Q: Which surface of the target, a cyclase, does this nanobody cover?

Target: MSLETNKELIRRFYTEIDAGNIDALDELVDENYLDHSPAPFPGLEASGREGLKQEFRLFWEATPGTHRIEDQVAEGDKVVTRLLCSGTHTGDLPGIPATGNRMEMTATVIHRIENGRIAEKWSDKDVLAMLQQLGVIPAATR

Starting nanobody: QVQLVESGGGLVQAGGSLRLSCAASGSTISKYVIGWYRQAPGKQRELVAAITSNDKTWYADSVKGRFTLSRDNAKNTVYLQMNSLKPEDTAVYYCNVVTAPDYWGQGTQVTVSS

The two are predicted to dock like this:
């Protein structure tokens, strides 16, 4: 697989999840997908591709938004994507009733591609900033 | 379901130190954002410190520089190291999952005498 083909797979992945097309993950993501940095919410117990679909359903319904790709680099079987994630908290998250707040979060995500599918993920996300915007942790004093 | 138990409280003189423990069972503590809360008599419970799954920390202004969070994954435990304790730190201390604080344990009493 070319480095450009791997980048295109990741761009398609974000396009499909932003459109709410959960079933597209059956084509894009390996069944035994491993996320080393899963979302920090109780009740997301399923693993693999099915676990990813459960997580996506929760956030797509609770915080609809977009993943804007700011930069992308590929080498070997890995793609690194720098993202600006944004959304609006219009549905309930576990323990956090909808606030109506707009949210933005930066992320850097490494995906490993195997056999034309996303197989693994490592991410560095600003979870603290997210929880501050949701009102769960107090905002930093300015 | 993660279950959290607080321990390590006690009586200490002002300027002293204590280390509180938040021990988890039923799930892996590093999966969650763990917060330490305190409640003094007649006051509302307040979040004083939080640690994320990737070891980023937040501290309330009243404790910043004196309190330090850490996590020991082998023991499935989050620690709150409290230094330079003041009488104003006297409270019952609780730990909980910040994203879904469904239940509160009995907490652990910290009493700082002058």
């Amino acid at each position: 697989m070319s480095l450009e083909t791997n980048k295109e797979l990741i761009r398609r992945f974000y396009t499909e999840i932003d459109a709410g097309n959960i079933d597209a993950l059956d084509e894009l993501v390996d069944e035994n997908y491993l996320d080393h940095s899963p979302a920090p919410f109780p009740g997301l117990e399923a693993s693999g591709r099915e676990g990813l679909k459960q997580e996506f359903r929760l956030f797509w319904e609770a915080t609809p938004g977009t993943h804007r790709i700011e930069d992308q680099v590929a080498e070997g079987d890995k793609v690194v994507t720098r993202l600006l994630c944004s959304g609006t908290h219009t549905g309930d998250l576990p323990g956090i009733p909808a606030t109506g707040n707009r949210m933005e979060m930066t992320a850097t995500v490494i995906h490993r591609i195997e056999n034309g599918r996303i197989a693994e993920k490592w991410s560095d996300k600003d979870v603290l900033a997210m929880l501050q915007q949701l009102g769960v942790i107090p905002a930093a004093t300015r | 379901q993660v279950q959290l138990v607080e321990s390590g409280g006690g009586l200490v003189q002002a300027g002293g130190s204590l280390r509180l423990s938040c021990a988890a069972s039923g799930s892996t503590i590093s999966k969650y954002v763990i917060g330490w809360y305190r409640q003094a008599p007649g006051k509302q419970r307040e979040l004083v410190a939080a640690i994320t799954s990737n070891d980023k920390t937040w501290y309330a202004d009243s404790v910043k520089g004196r309190f330090t969070l850490s996590r020991d994954n082998a023991k499935n435990t989050v620690y709150l190291q409290m230094n330079s304790l003041k009488p104003e730190d006297t409270a019952v201390y609780y730990c909980n999952v910040v994203t879904a604080p469904d239940y509160w344990g009995q907490g652990t009493q910290v009493t700082v005498s002058s």

A: It covers a proline-rich loop around Pro40 and Pro42, a helix bearing Leu128 and Leu131, and the loop beyond, around Ile137. Each chain is numbered sequentially, without an antibody scheme. All structures and outcomes here are computed, not measured.

Q: What happens on changing the binder's lysine 31 to tryptophan and lysine 56 to tyrosine?

A: Lys31, in CDR1, forms a salt bridge with target Glu45, while Lys56, in CDR2, grazes target Asp126. Predicted affinity falls sharply, and the mutant cannot be placed reliably. Removing two positive charges near acidic partners may be responsible.

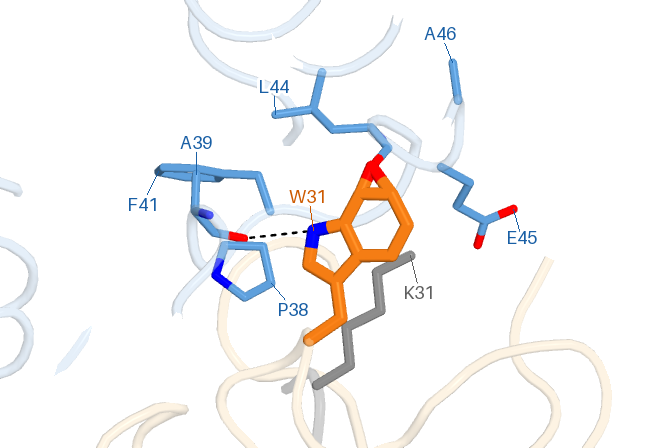
Lysine 31 to tryptophan, with the old side chain gray, the new one orange, and target residues including Pro38 and Glu45 blue. In every panel, a dashed line is a polar contact in that particular model; the text follows the consensus of the predictions, so the two can differ.

Q: And threonine 57 to aspartate with valine 97 to isoleucine?

A: Thr57 brushes target Leu128, and Val97, in CDR3, rests on target Pro42. The pair is predicted to be neutral and is not kept. Both new residues preserve those contacts, which probably explains the tie.

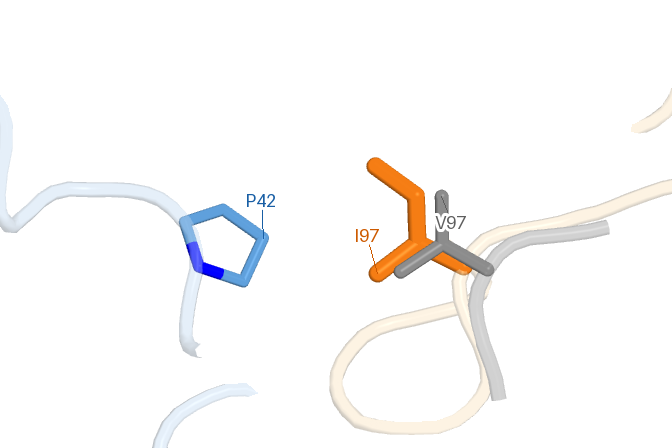
Valine 97 to isoleucine, beside target Pro42.

Q: What about valine 33 to leucine alone?

A: Val33 sits against target Pro40 and Leu131. The modelled interface deteriorates badly, leaving no dependable binding position. Since leucine is also hydrophobic, its size or shape is the likely problem.

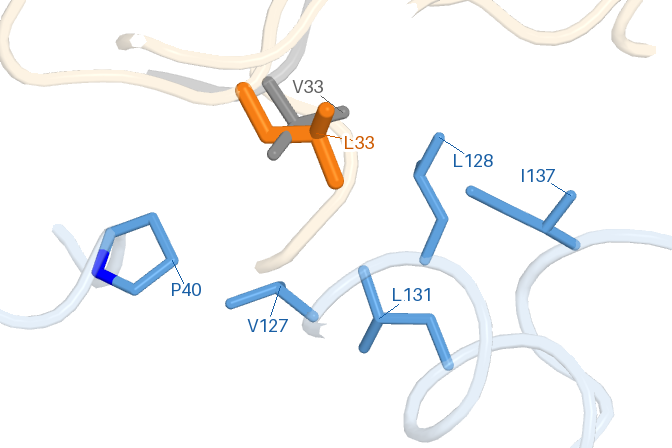
Valine 33 to leucine, near target Pro40 and Leu131.

Q: How about lysine 31 to arginine and tyrosine 32 to isoleucine?

A: Lys31 pairs with target Glu45, and Tyr32 lies against target Pro42. This is expected to hurt, and the mutant's placement is uncertain. Arginine keeps the charge, so its shape or the loss of an aromatic ring against proline may matter.

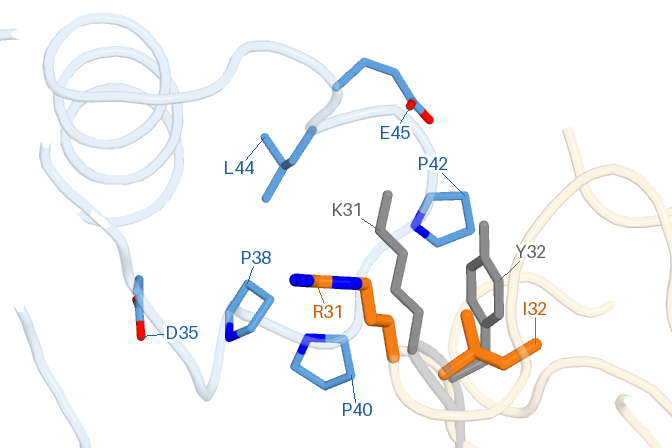
Lysine 31 to arginine and tyrosine 32 to isoleucine, overlaid on the earlier pose near target Pro42 and Glu45.

Q: And valine 33 to methionine with valine 97 to aspartate?

A: Val33 meets target Pro40 and Leu131; Val97 meets target Pro42. Computed binding goes down steeply, with no trustworthy pose. Crowding at 33 and a charge against nonpolar surface at 97 are both plausible causes.

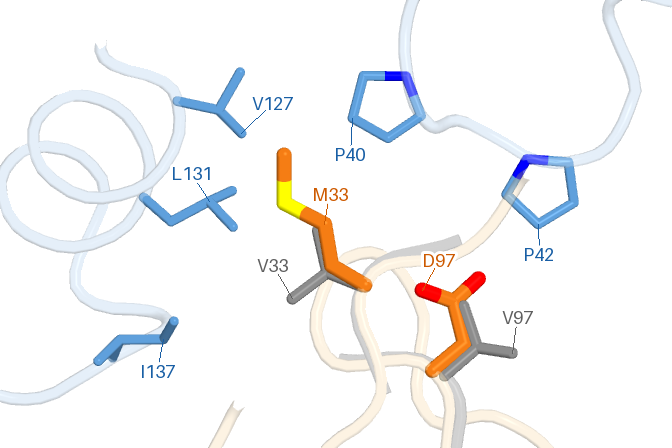
Valine 33 to methionine and valine 97 to aspartate, overlaid on the earlier pose near target Pro40, Pro42 and Leu131.

Q: What of lysine 31 to threonine and lysine 56 to arginine?

A: Lys31 bridges to target Glu45, while Lys56 hardly reaches target Asp126. The combination is predicted to be deleterious. Thr31 touches target Pro38, and Arg56 forms a salt bridge with Asp126 and contacts target Leu128. Losing the Glu45 bridge may outweigh those gains.

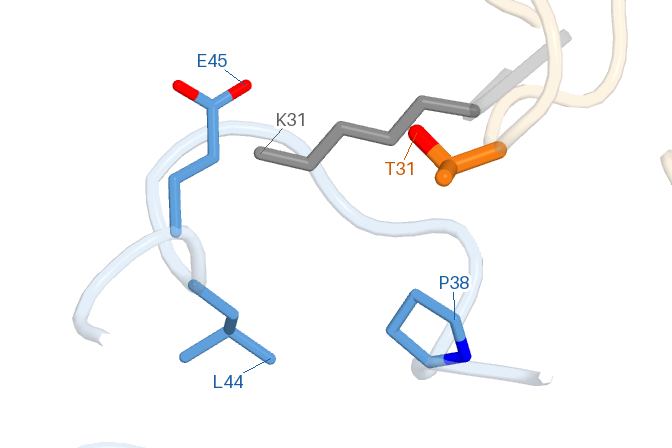
Lysine 31 to threonine, with target Pro38, Leu44 and Glu45.

Q: And tyrosine 32 to arginine with asparagine 54 to valine?

A: Tyr32 leans on target Pro42, and Asn54 skims target Asp124 and Lys125. Predicted affinity falls a long way. No reliable pose shows why, though charge beside proline and a nonpolar group beside charged residues both seem poorly matched.

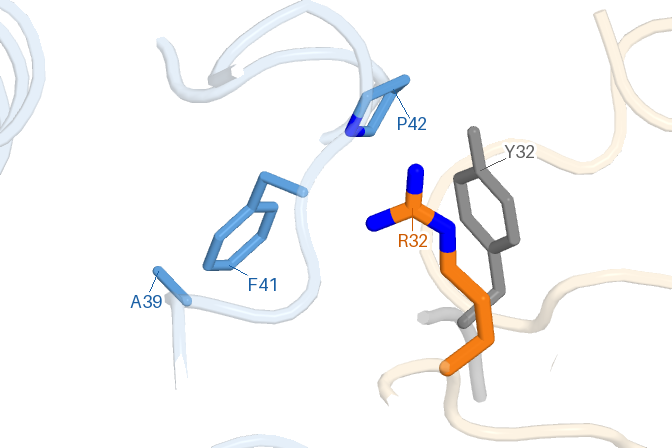
Tyrosine 32 to arginine, with target Ala39, Phe41 and Pro42.

Q: What does threonine 99 to valine do?

A: Thr99, in CDR3, hydrogen-bonds to the backbone of target Pro40 and touches target Phe41 and Leu131. The modelled interface improves, and this mutant replaces the starting design as the running best. Val99 keeps both nonpolar contacts, although the hydrogen bond goes and binder Tyr32 leaves target Pro42. This hydrophobic site apparently prefers a methyl to a hydroxyl.

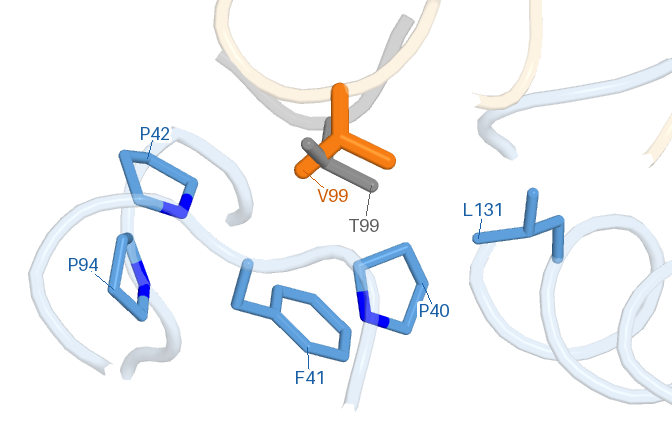
Threonine 99 to valine, among target Pro40, Phe41 and Leu131.

Q: How about threonine 52 to glutamate with lysine 56 to arginine?

A: In the running best, Thr52 contacts target Leu128 and Lys56 forms a salt bridge with target Asp126. Predicted affinity rises greatly, and both changes are kept. Glu52 lies against target Val127 and Leu128 and hydrogen-bonds to the Val127 backbone, despite the like charge of Asp126 nearby. Arg56 bridges to target Asp124 and bonds to the backbone of target Lys125. Binder Lys31 also gains a bond to the backbone of target Phe41, while binder Asn54 loses one to Lys125. The new polar network probably explains the gain, but neither change can be credited alone.

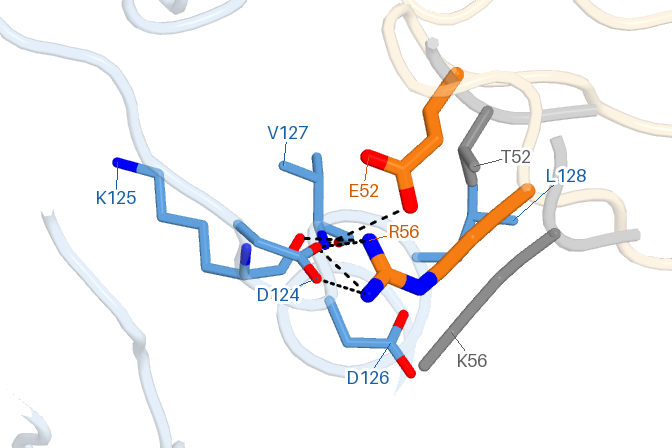
Threonine 52 to glutamate and lysine 56 to arginine, along target Asp124 through Leu128.

Q: And threonine 57 to isoleucine with valine 99 to aspartate?

A: Thr57 grazes target Leu128; Val99 nestles against target Phe41 and Leu131. Computed binding goes down sharply. Ile57 stays peripheral, Asp99 meets target Pro40 and Leu131, and binder Lys31 loses contacts. Burying a charge in nonpolar surroundings is the likeliest cost.

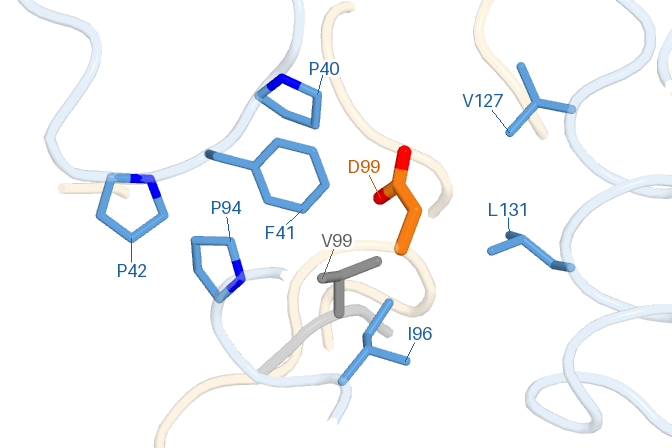
Valine 99 to aspartate, among target Pro40, Phe41, Ile96 and Leu131.

Q: What about glutamate 52 to threonine and tryptophan 58 to tyrosine?

A: Glu52 bonds to the backbone of target Val127, and Trp58 covers target Ile137 and Pro138. The pair is expected to hurt. Thr52 and Tyr58 keep the same packing partners, but that hydrogen bond disappears, as do some CDR1 contacts. Those losses or the smaller ring could be responsible.

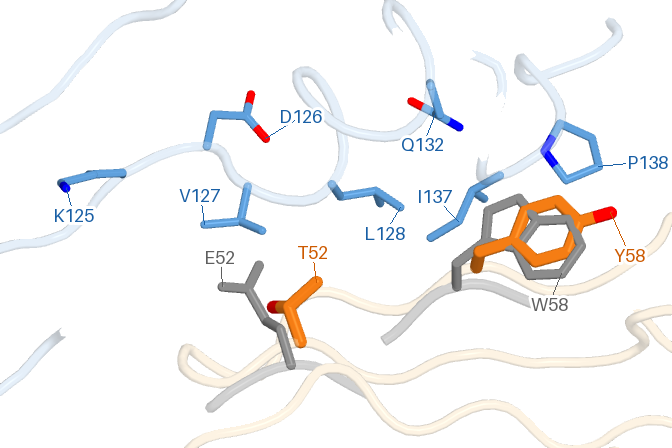
Tryptophan 58 to tyrosine and glutamate 52 to threonine, near target Val127, Leu128, Ile137 and Pro138.

Q: And tyrosine 32 to aspartate with valine 98 to threonine?

A: Tyr32 now rests on target Pro40, and Val98 on target Val136. The modelled interface deteriorates. Asp32 finds no stable partner and Thr98 only brushes target Leu131 and Val136, suggesting that polar replacements give up useful packing.

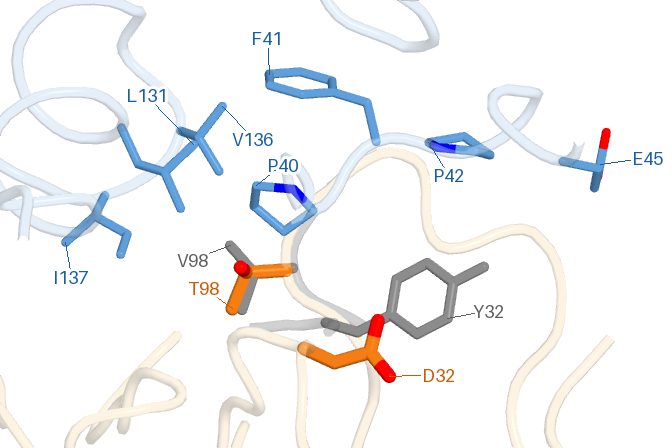
Valine 98 to threonine and tyrosine 32 to aspartate, near target Pro40, Leu131 and Val136.

Q: What of lysine 31 to threonine with glutamate 52 to threonine?

A: Lys31 touches target Pro38 and bonds to the backbone of target Phe41; Glu52 bonds to that of target Val127. This mutant is predicted to be strongly deleterious. The threonines retain the packing but neither bond, and binder Arg56 loses its bond to target Lys125. Packing alone seems unable to replace these backbone hydrogen bonds.

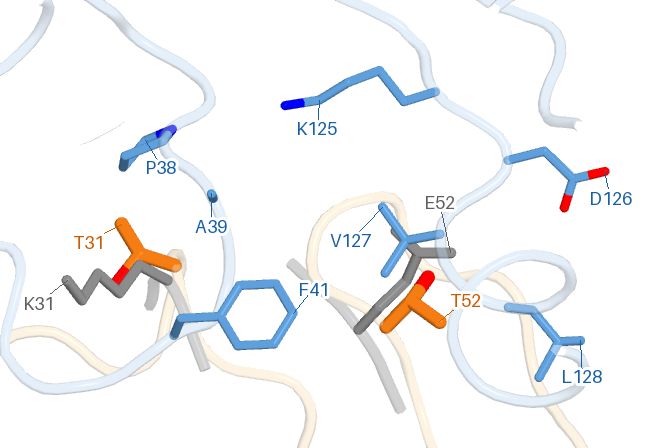
Glutamate 52 to threonine and lysine 31 to threonine, near target Pro38, Phe41 and Val127.

Q: How about aspartate 55 to glycine and alanine 100 to lysine?

A: Asp55 has no consistent partner, and Ala100 touches target Pro42. Computed binding goes up, so both changes join the running best. Lys100 spans target Pro42 and Gly95, binder Tyr32 regains Pro42, and Gly55 makes no lasting contact. Lysine's reach may help, though glycine could also relax CDR2 or remove an unfavorable charge.

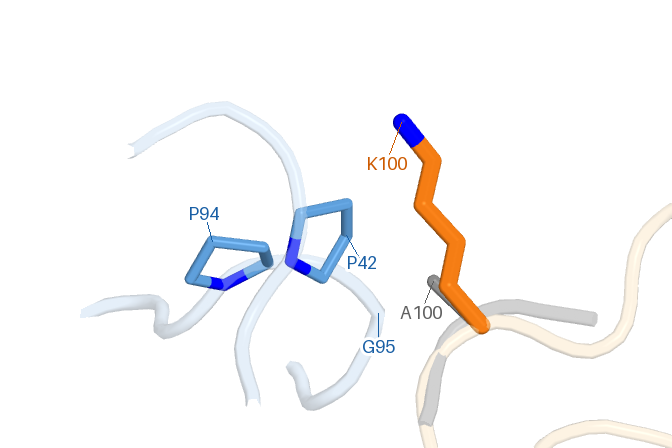
Alanine 100 to lysine, beside target Pro42, Pro94 and Gly95.

Q: And threonine 57 to serine with valine 99 to arginine?

A: Thr57 skims target Leu128, while Val99 now contacts target Phe41, Ile96 and Leu131. Predicted affinity falls steeply, and no convincing pose emerges. Arginine is probably too long and too polar for that hydrophobic site.

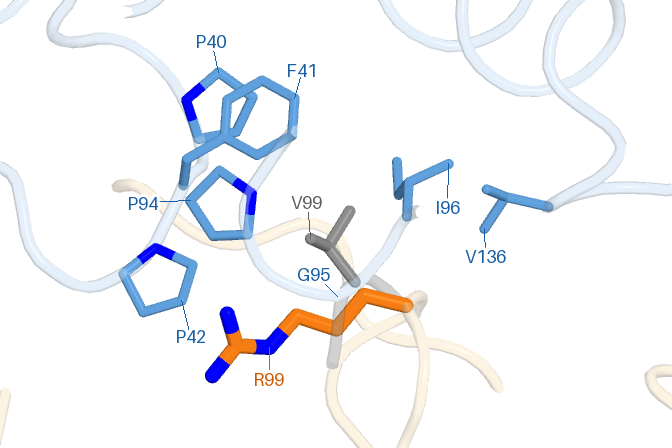
Valine 99 to arginine, overlaid on the earlier pose near target Phe41 and Ile96.

Q: What about valine 99 to leucine and lysine 100 to alanine?

A: Val99 sits among target Phe41, Ile96 and Leu131, and Lys100 lies along target Pro42 and Gly95. The modelled interface deteriorates. Leu99 adds target Pro40 to those contacts, while Ala100 scarcely reaches the target. Lost lysine packing, extra bulk at 99, or both may be the cause.

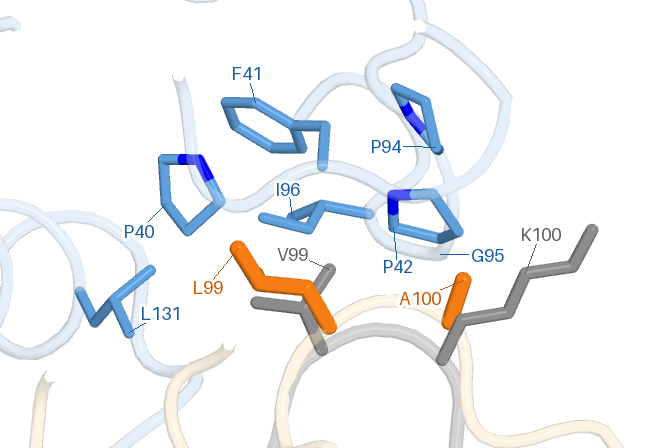
Valine 99 to leucine and lysine 100 to alanine, near target Pro40, Phe41, Pro42 and Gly95.

Q: Which design comes out best overall?

A: The one combining threonine 52 to glutamate, aspartate 55 to glycine, lysine 56 to arginine, threonine 99 to valine and alanine 100 to lysine. Its interface is confidently modelled, and its predicted binding is far better than at the start.

Final nanobody: QVQLVESGGGLVQAGGSLRLSCAASGSTISKYVIGWYRQAPGKQRELVAAIESNGRTWYADSVKGRFTLSRDNAKNTVYLQMNSLKPEDTAVYYCNVVVKPDYWGQGTQVTVSS

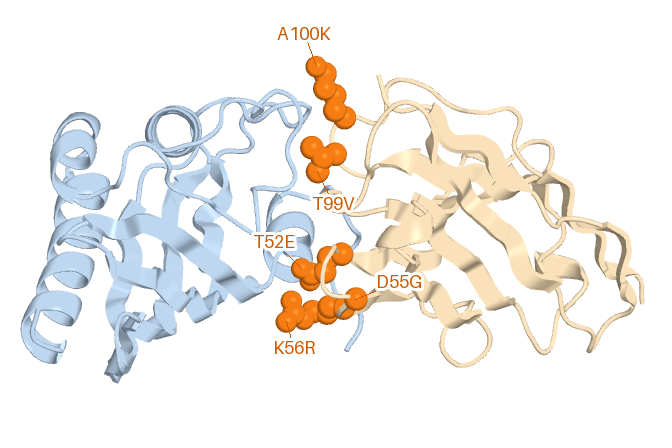
The final complex, with the target pale blue, the binder pale orange, and side chains that differ from the start as orange spheres.

Q: So what does this target want from a binder?

A: The predictions favor compact hydrophobic side chains at the center: binder Val99 against target Phe41, Ile96 and Leu131, and binder Val33 against Leu131. Only these two positions are changed singly, so the rest is less certain. Around them, binder Tyr32, Trp58 and Val98 supply aromatic or nonpolar packing on the target's loops.

At the edges, the predictions favor long charged residues that reach the target's surface and backbone: binder Lys31 by target Phe41, Glu52 by the start of the helix, Arg56 by target Asp124 and Lys125, and Lys100 by target Pro42 and Gly95. They disfavor charge at 99, larger side chains at 33, and combinations that give up Lys31, Glu52 or the ring at 32.